Q: What is the target?

A: It is a nuclear transport factor 2 family protein from Priestia megaterium, or possibly one domain of it. The binder is a nanobody.

Q: Here are the starting sequences.

Target: MNYLPLSIGGFFQFANDNNYKNFMGVFTKDAYVFDEKKKIKGIEAIEKWSENAIFNPNVKFKIKNYTEQGDRITVTVEVDGDFDKTDLPSPLLIDHRFKLRSGKIEELICSETKHITS

Nanobody: QVQLQESGGGLVAAGGSLRLSCAASGNSLKLYNIGWYRQAPGKERELVASILFYGMTNYADSVKGRFTISRDNAKNTVYLAMASLKPEDTAVYYCAAMKYDVDNDDVNDEANYDYWGQGTQVTVSS

The two are predicted to dock like this:
Amino acid sequence: MNYLPLSIGGFFQFANDNNYKNFMGVFTKDAYVFDEKKKIKGIEAIEKWSENAIFNPNVKFKIKNYTEQGDRITVTVEVDGDFDKTDLPSPLLIDHRFKLRSGKIEELICSETKHITS
Amino acid sequence: QVQLQESGGGLVAAGGSLRLSCAASGNSLKLYNIGWYRQAPGKERELVASILFYGMTNYADSVKGRFTISRDNAKNTVYLAMASLKPEDTAVYYCAAMKYDVDNDDVNDEANYDYWGQGTQVTVSS
Repeated sequence: MNYLPLSIGGFFQFANDNNYKNFMGVFTKDAYVFDEKKKIKGIEAIEKWSENAIFNPNVKFKIKNYTEQGDRITVTVEVDGDFDKTDLPSPLLIDHRFKLRSGKIEELICSETKHITS
Repeated sequence: QVQLQESGGGLVAAGGSLRLSCAASGNSLKLYNIGWYRQAPGKERELVASILFYGMTNYADSVKGRFTISRDNAKNTVYLAMASLKPEDTAVYYCAAMKYDVDNDDVNDEANYDYWGQGTQVTVSS
């Protein structure tokens, strides 16, 4: 049976459930997030990032697809929430590219999903 | 800390349908991975379907396309909808729960499922 590693599934599910404690538990202590050209390193910075990017704007994720390439897992999610959607695609699709260490998230890179338009 | 109770088993003709329920008490199933296991006479217990705490489902090849697992967290209940039943589906069906643990993600290992129901008999006649 195929499934996402529990830390990756937990990242999205705990965000959706506003489960702050278990959300932070999916990361390694030295984890790194790259979002909107900003580097966010370490648990304290990631906690602030998640408050601003996920929890305060009430972001909800719907997993659409995932792929594995080497030691990376890319999850494409549909994203909605309490943010300005002017000039954003509908639906908004964001790729989350994860690298794990010992089952926890060591690295996360967020980018807007590129679509093939033809 | 979680008590599981299966219901919905019984006798059904081949080609028929049944829906099993697994009601939980004592704690919410929200942070649990849930498996439906079955054991036919003279056979080892096998995992037939699972639903992970984040919603992903998996099925044994023998039941793919015929069985559907689902969960209703508001009712603290997991379901197994069984269609196109065959005599080979005759077994005692068990609901089992494994608490989410970020450090242990072997959700296919029966030994990681700490909580089990008593089982419900499904008998499919030809």

Where do they meet?

A: The site spans the target's N-terminal loop, including Tyr3 and Leu4, and a helical surface bearing Leu6, Gly9, Gly10, Gln13 and Phe14, with strand residues Tyr66 and Lys104 nearby. All three nanobody CDRs take part, and I number its residues sequentially. The structures and outcomes here are all computational predictions, judged at the interface rather than measured.

Q: Each step makes substitutions in the parent sequence, the best nanobody so far. Briefly, what does F53Y+V107I do to binding?

A: It is predicted to impair it severely. In the parent, CDR2's Phe53 lies against the target's Leu6, Gly10, Gln13 and Phe14, while CDR3's Val107 meets Tyr3 and Leu6. The variant has no reliable bound arrangement. An added hydroxyl or methyl group may crowd these contacts, but neither can be singled out.

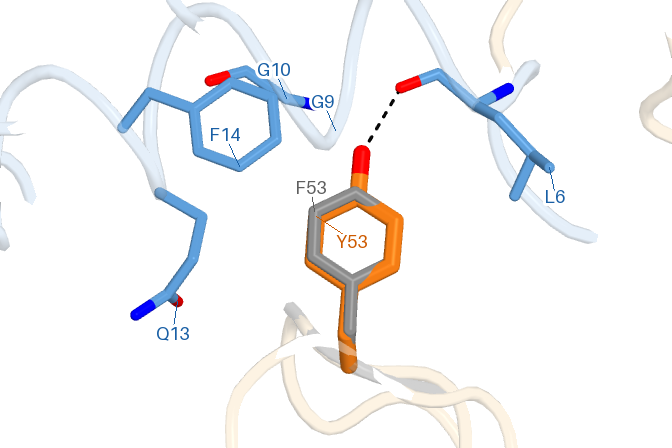
F53Y is shown near target Leu6, Gly10, Gln13 and Phe14, with the old side chain gray, the new one orange and target residues blue. The close-ups each come from a single predicted structure, whose polar contacts are dashed; only those that persist from model to model count as bonds in the text.

Q: Would Y59M hurt the nanobody's grip on the target?

A: No, predicted binding holds steady. Tyr59 in CDR2 has no consistent contact, and methionine only grazes the target's Met1. The parent stays.

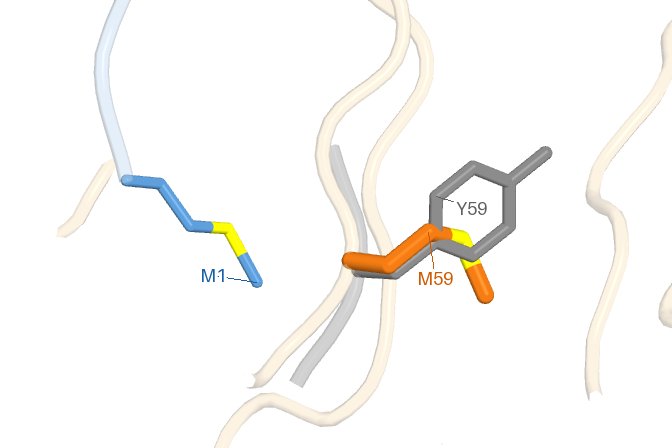
Y59M is shown beside target Met1.

Q: If Y54A were made, would binding suffer?

A: Yes, greatly, according to the prediction. Tyr54 in CDR2 hydrogen-bonds to the backbone of the target's Leu4 and rests against Leu4, Gly9 and Gln13. Alanine removes both ring and hydroxyl, and the complex becomes uncertain, probably because a methyl group cannot cover that surface.

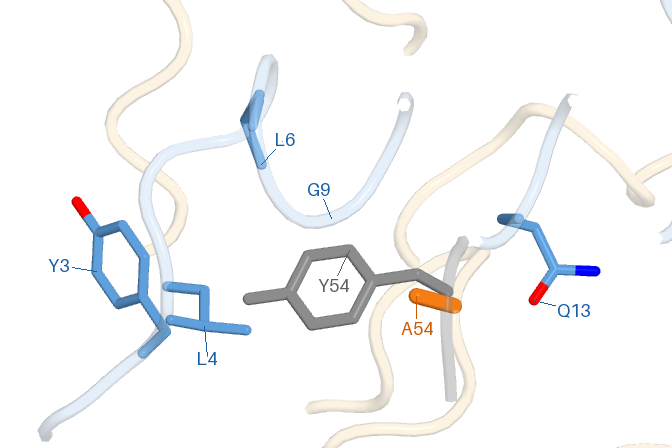
Y54A is laid onto the earlier design's pose, near target Leu4, Leu6, Gly9 and Gln13.

Q: Would S50T be preferred over the parent sequence?

A: No, neither is predicted to bind better. Ser50 in CDR2 makes no lasting contact. Threonine reaches the target's Met1, and the nanobody's Asn108 gains a hydrogen bond to that residue's backbone. Contacts with a chain end, which is often mobile, may be worth little. Ser50 stays.

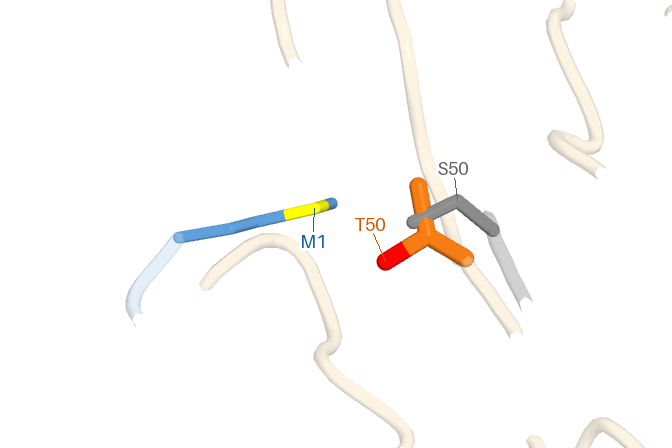
S50T is shown beside target Met1.

Q: Should N58F+Y100H be avoided?

A: Yes, predicted binding drops sharply. Asn58 in CDR2 hydrogen-bonds to the backbone of the target's Asn2, and Tyr100 in CDR3 covers Leu6 and Phe14. Phenylalanine cannot make that side-chain bond, and histidine offers a smaller, more polar ring. Either could explain why no convincing complex emerges.

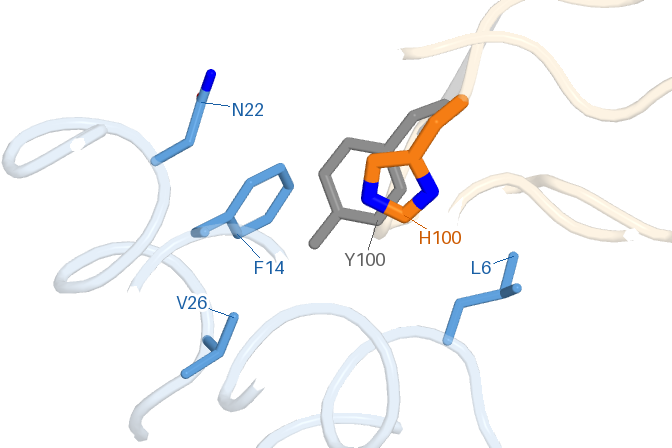
Y100H is shown near target Leu6, Phe14, Asn22 and Val26.

Q: What does Y54F do to binding?

A: It brings a large predicted improvement. The ring keeps its contacts with the target's Leu4, Gly9 and Gln13 and adds Leu6, while the hydrogen bond to Leu4 disappears. Burying a hydroxyl costs its interactions with water, and that bond may not have repaid the cost. Together with the alanine result, this suggests that the ring is what counts. Y54F enters the parent sequence.

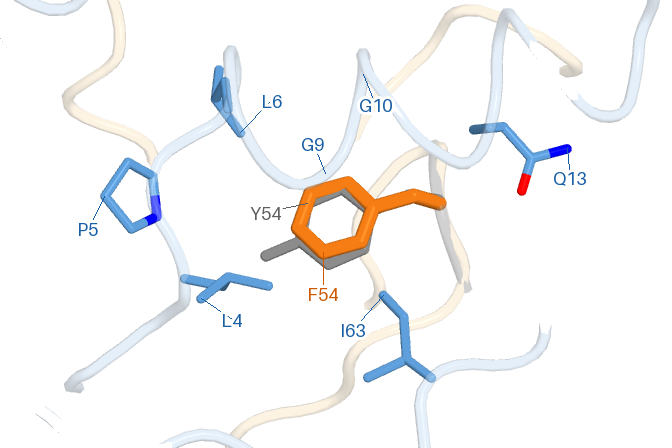
Y54F is shown among target Leu4, Leu6, Gly9 and Gln13.

Q: Would F53W+F54W loosen the nanobody's hold?

A: Yes, it is expected to weaken binding greatly, and no dependable placement is found. The parent's phenylalanines lie over the target's Gly9 and Gly10, where the absence of side chains lets rings approach the helix closely. Tryptophan may be too bulky at either position or both.

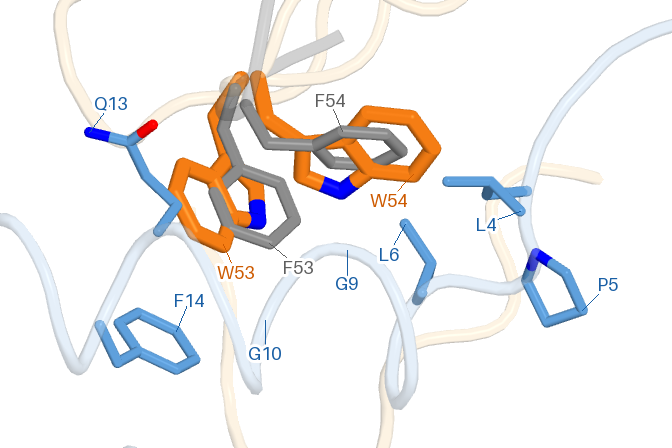
F53W and F54W are shown near target Leu4, Leu6, Gly9, Gly10, Gln13 and Phe14.

Q: If N33D were made, would binding suffer?

A: Yes, the predicted loss is large. Asn33 in CDR1 only brushes the target's Leu6, yet aspartate leaves the complex unresolved. So light a contact does not explain that result. A negative charge may be costly beside this hydrophobic patch, or it may disturb the nanobody's loops.

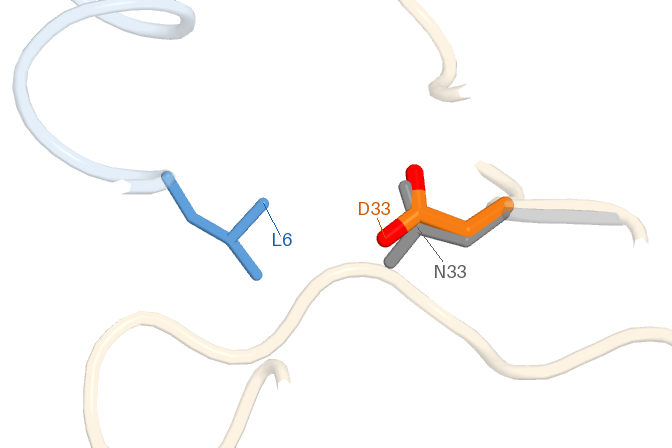
N33D is laid onto the earlier design's pose, beside target Leu6.

Q: Would Y59R engage the target better than the parent?

A: No, the two are predicted to bind about equally. Tyrosine and arginine both just skim the target's Met1. With aromatic, aliphatic and charged side chains faring alike, position 59 appears peripheral. Tyr59 stays.

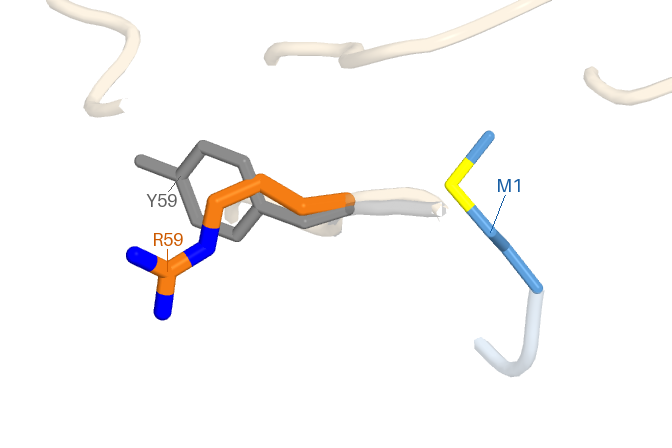
Y59R is shown beside target Met1.

Q: Is L52R one to avoid?

A: Yes, computed binding falls steeply. Leu52 in CDR2 sits against the target's Tyr3, and with arginine there is no trustworthy binding mode. A long, charged side chain probably fits poorly into a space bordered by the target's Tyr3, Leu4 and Leu6.

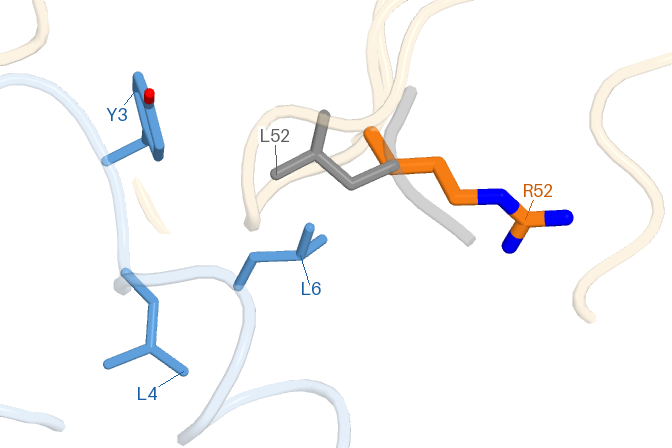
L52R is shown near target Tyr3, Leu4 and Leu6.

Q: And the effect of F53Y+F54L?

A: Predicted binding is severely impaired, with no settled arrangement to replace the phenylalanines' contacts along the target's helix. Leucine keeps position 54 hydrophobic but gives up the flat ring, while tyrosine adds a polar tip at 53. Both variants containing F53Y fare badly, which casts suspicion on it, but it never appears alone.

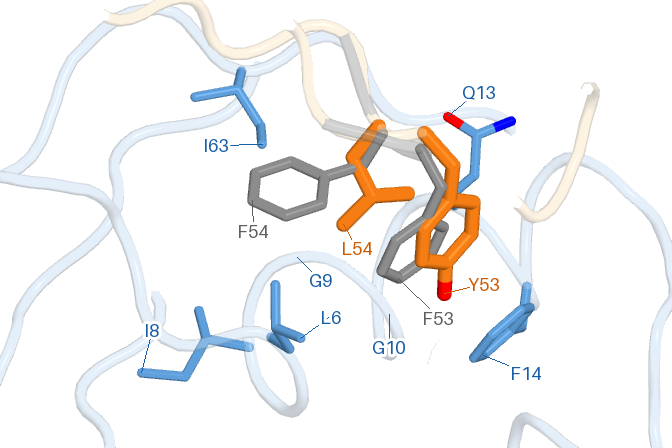
F53Y and F54L are laid onto the earlier design's pose, near target Leu6, Gly9, Gly10, Gln13 and Phe14.

Q: Would N58L hurt the nanobody's grip?

A: No, it is predicted to improve it. In the current parent, Asn58 touches the target's Met1 and hydrogen-bonds to the backbone of Asn2. Leucine gives up the bond, keeps Met1 and reaches Tyr3. Nonpolar contact with that ring seems worth more than the polar link, so losing the bond is unlikely to explain the N58F+Y100H result by itself. N58L is carried forward.

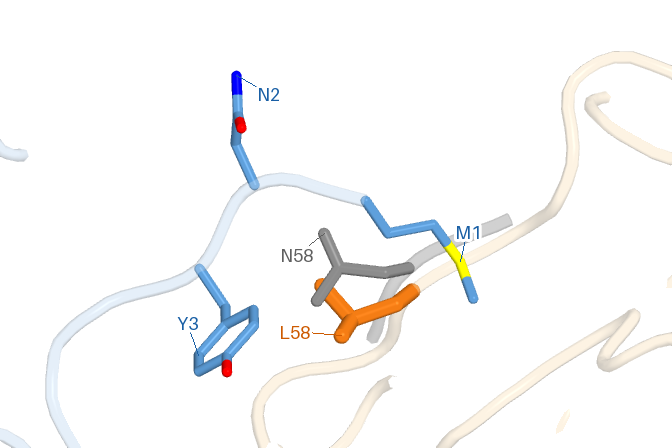
N58L is shown near target Met1, Asn2 and Tyr3.

Q: If L58N+D106N were made, would binding suffer?

A: Yes, modelled binding weakens. Restoring Asn58 keeps contact with the target's Met1 but loses Tyr3. In CDR3, position 106 only glances off Tyr3, whether it holds aspartate or asparagine. The decline fits a reversal of the previous step, although removing the charge at 106 could also contribute. The parent keeps Leu58 and Asp106.

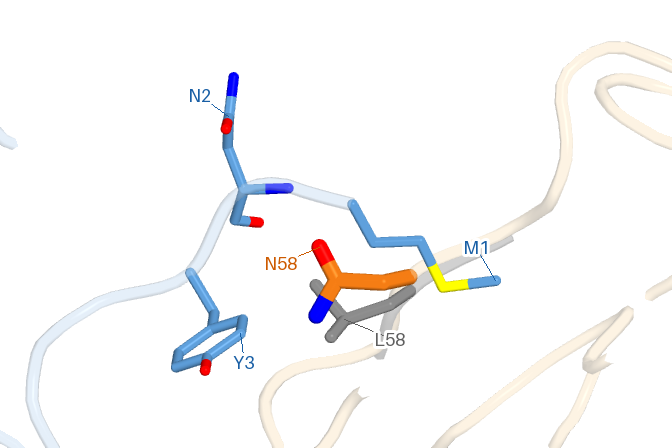
L58N is shown near target Met1, Asn2 and Tyr3.

Q: Would K30S+V102L be preferred over the parent sequence?

A: Yes, it is predicted to bind better. In CDR3, Val102 touches the target's Lys104 in the current parent, and the longer leucine reaches Leu6 and Ser7 as well. In CDR1, Ser30 gives up Lys30's salt bridge to the target's Asp17 and makes no regular contact. The salt bridge from the nanobody's Asp103 to the target's Lys104 also disappears. Broader packing may outweigh these charge pairs, which often contribute little when exposed to water, but the credit cannot be divided between the substitutions. Both join the parent.

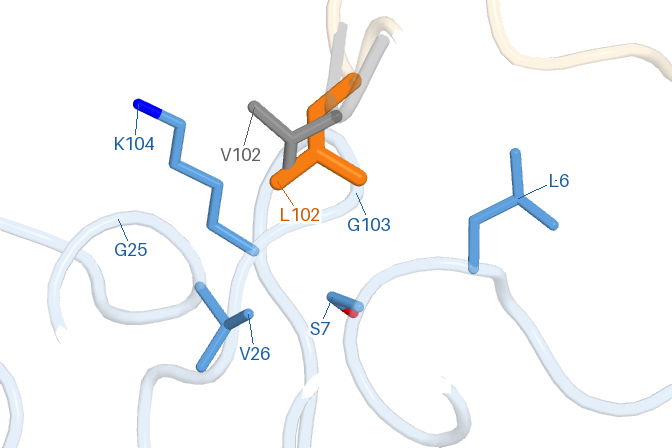
V102L is shown near target Leu6, Ser7, Val26 and Lys104.

Q: Should F54I+L58M be avoided?

A: Yes, predicted binding drops a long way, and the nanobody's placement becomes doubtful. Phe54's ring against the target's Leu4, Leu6, Gly9 and Gln13 gives way to a branched side chain, and Leu58, against Tyr3, becomes a more flexible methionine. Losing the ring is a plausible cause, given the alanine result, but methionine may share the blame.

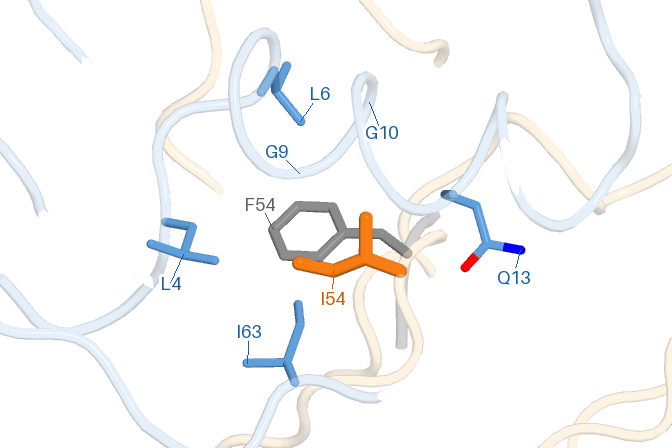
F54I is shown near target Leu4, Leu6, Gly9 and Gln13.

Q: Briefly, L31W and binding?

A: The prediction is that it impairs it. Leu31 in CDR1 nestles against the target's Phe14. Tryptophan loses that contact and makes only a faint one with Asn19, suggesting that the larger side chain cannot settle where leucine does. Leu31 stays.

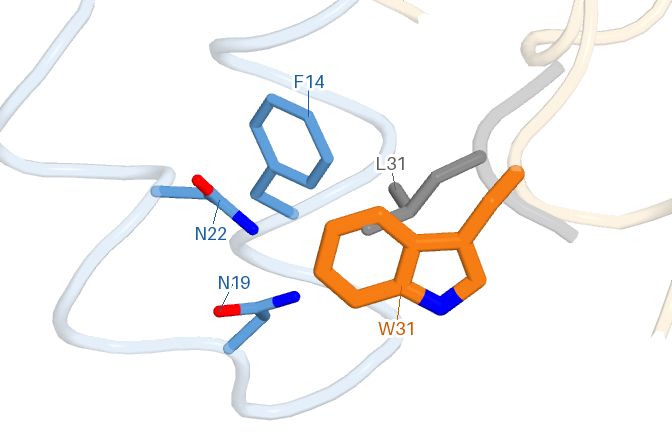
L31W is shown near target Phe14, Asn19 and Asn22.

Q: Would F54R hurt the nanobody's grip?

A: Yes, it is predicted to weaken binding greatly, leaving no credible complex. Arginine puts a flexible, charged side chain where the ring meets the target's Leu4, Leu6, Gly9 and Gln13. None of these offers an opposite charge, so burying it is probably costly.

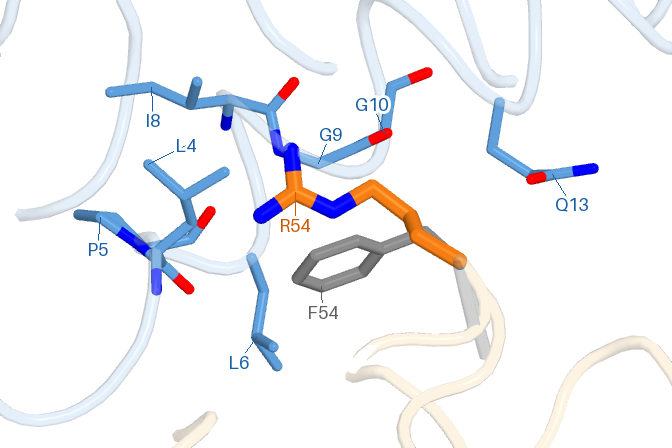
F54R is laid onto the earlier design's pose, near target Leu4, Leu6, Gly9 and Gln13.

Q: Which design is best overall?

A: The one carrying K30S+Y54F+N58L+V102L. It is predicted to bind far better than the starting nanobody, and its interface is modelled with confidence.

Its sequence is: QVQLQESGGGLVAAGGSLRLSCAASGNSLSLYNIGWYRQAPGKERELVASILFFGMTLYADSVKGRFTISRDNAKNTVYLAMASLKPEDTAVYYCAAMKYDLDNDDVNDEANYDYWGQGTQVTVSS

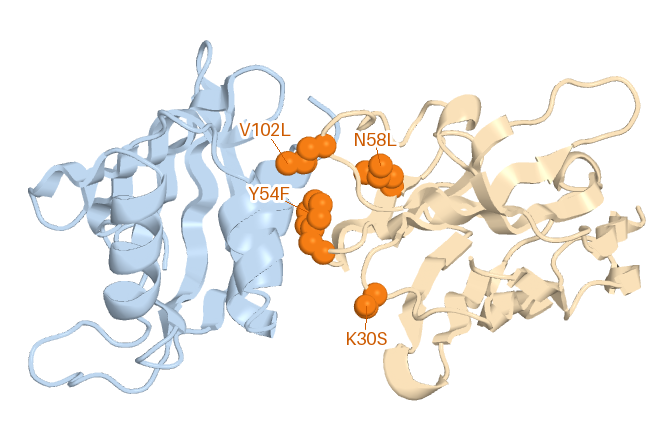
The whole final complex is shown with the target pale blue, the nanobody pale orange and side chains that differ from the start as orange spheres.

Q: What does this target want from a binder?

A: The predictions favor close-fitting nonpolar side chains around its N-terminal loop and the adjoining helix. At the center, the nanobody's Phe53 and Phe54 cover the target's Leu6, Gly9, Gly10 and Gln13, with the clearest evidence for phenylalanine at 54. The nanobody's Leu52, Met56, Leu58 and Val107 gather around the target's Tyr3, and its Leu31 and Tyr100 meet Phe14. Leucine at 102 reaches the target's Leu6, Ser7 and Lys104, though its benefit is seen only alongside Ser30.

The predictions disfavor charge in the forms of Asp33, Arg52 and Arg54, as well as alanine at 54, tryptophan at 31 and paired tryptophans at 53 and 54. The substitutions at 50 and 59, near the target's Met1, make little difference. Each predicted gain gives up a hydrogen bond or salt bridge while extending packing, so a snug hydrophobic fit appears to matter more here than preserving those polar links.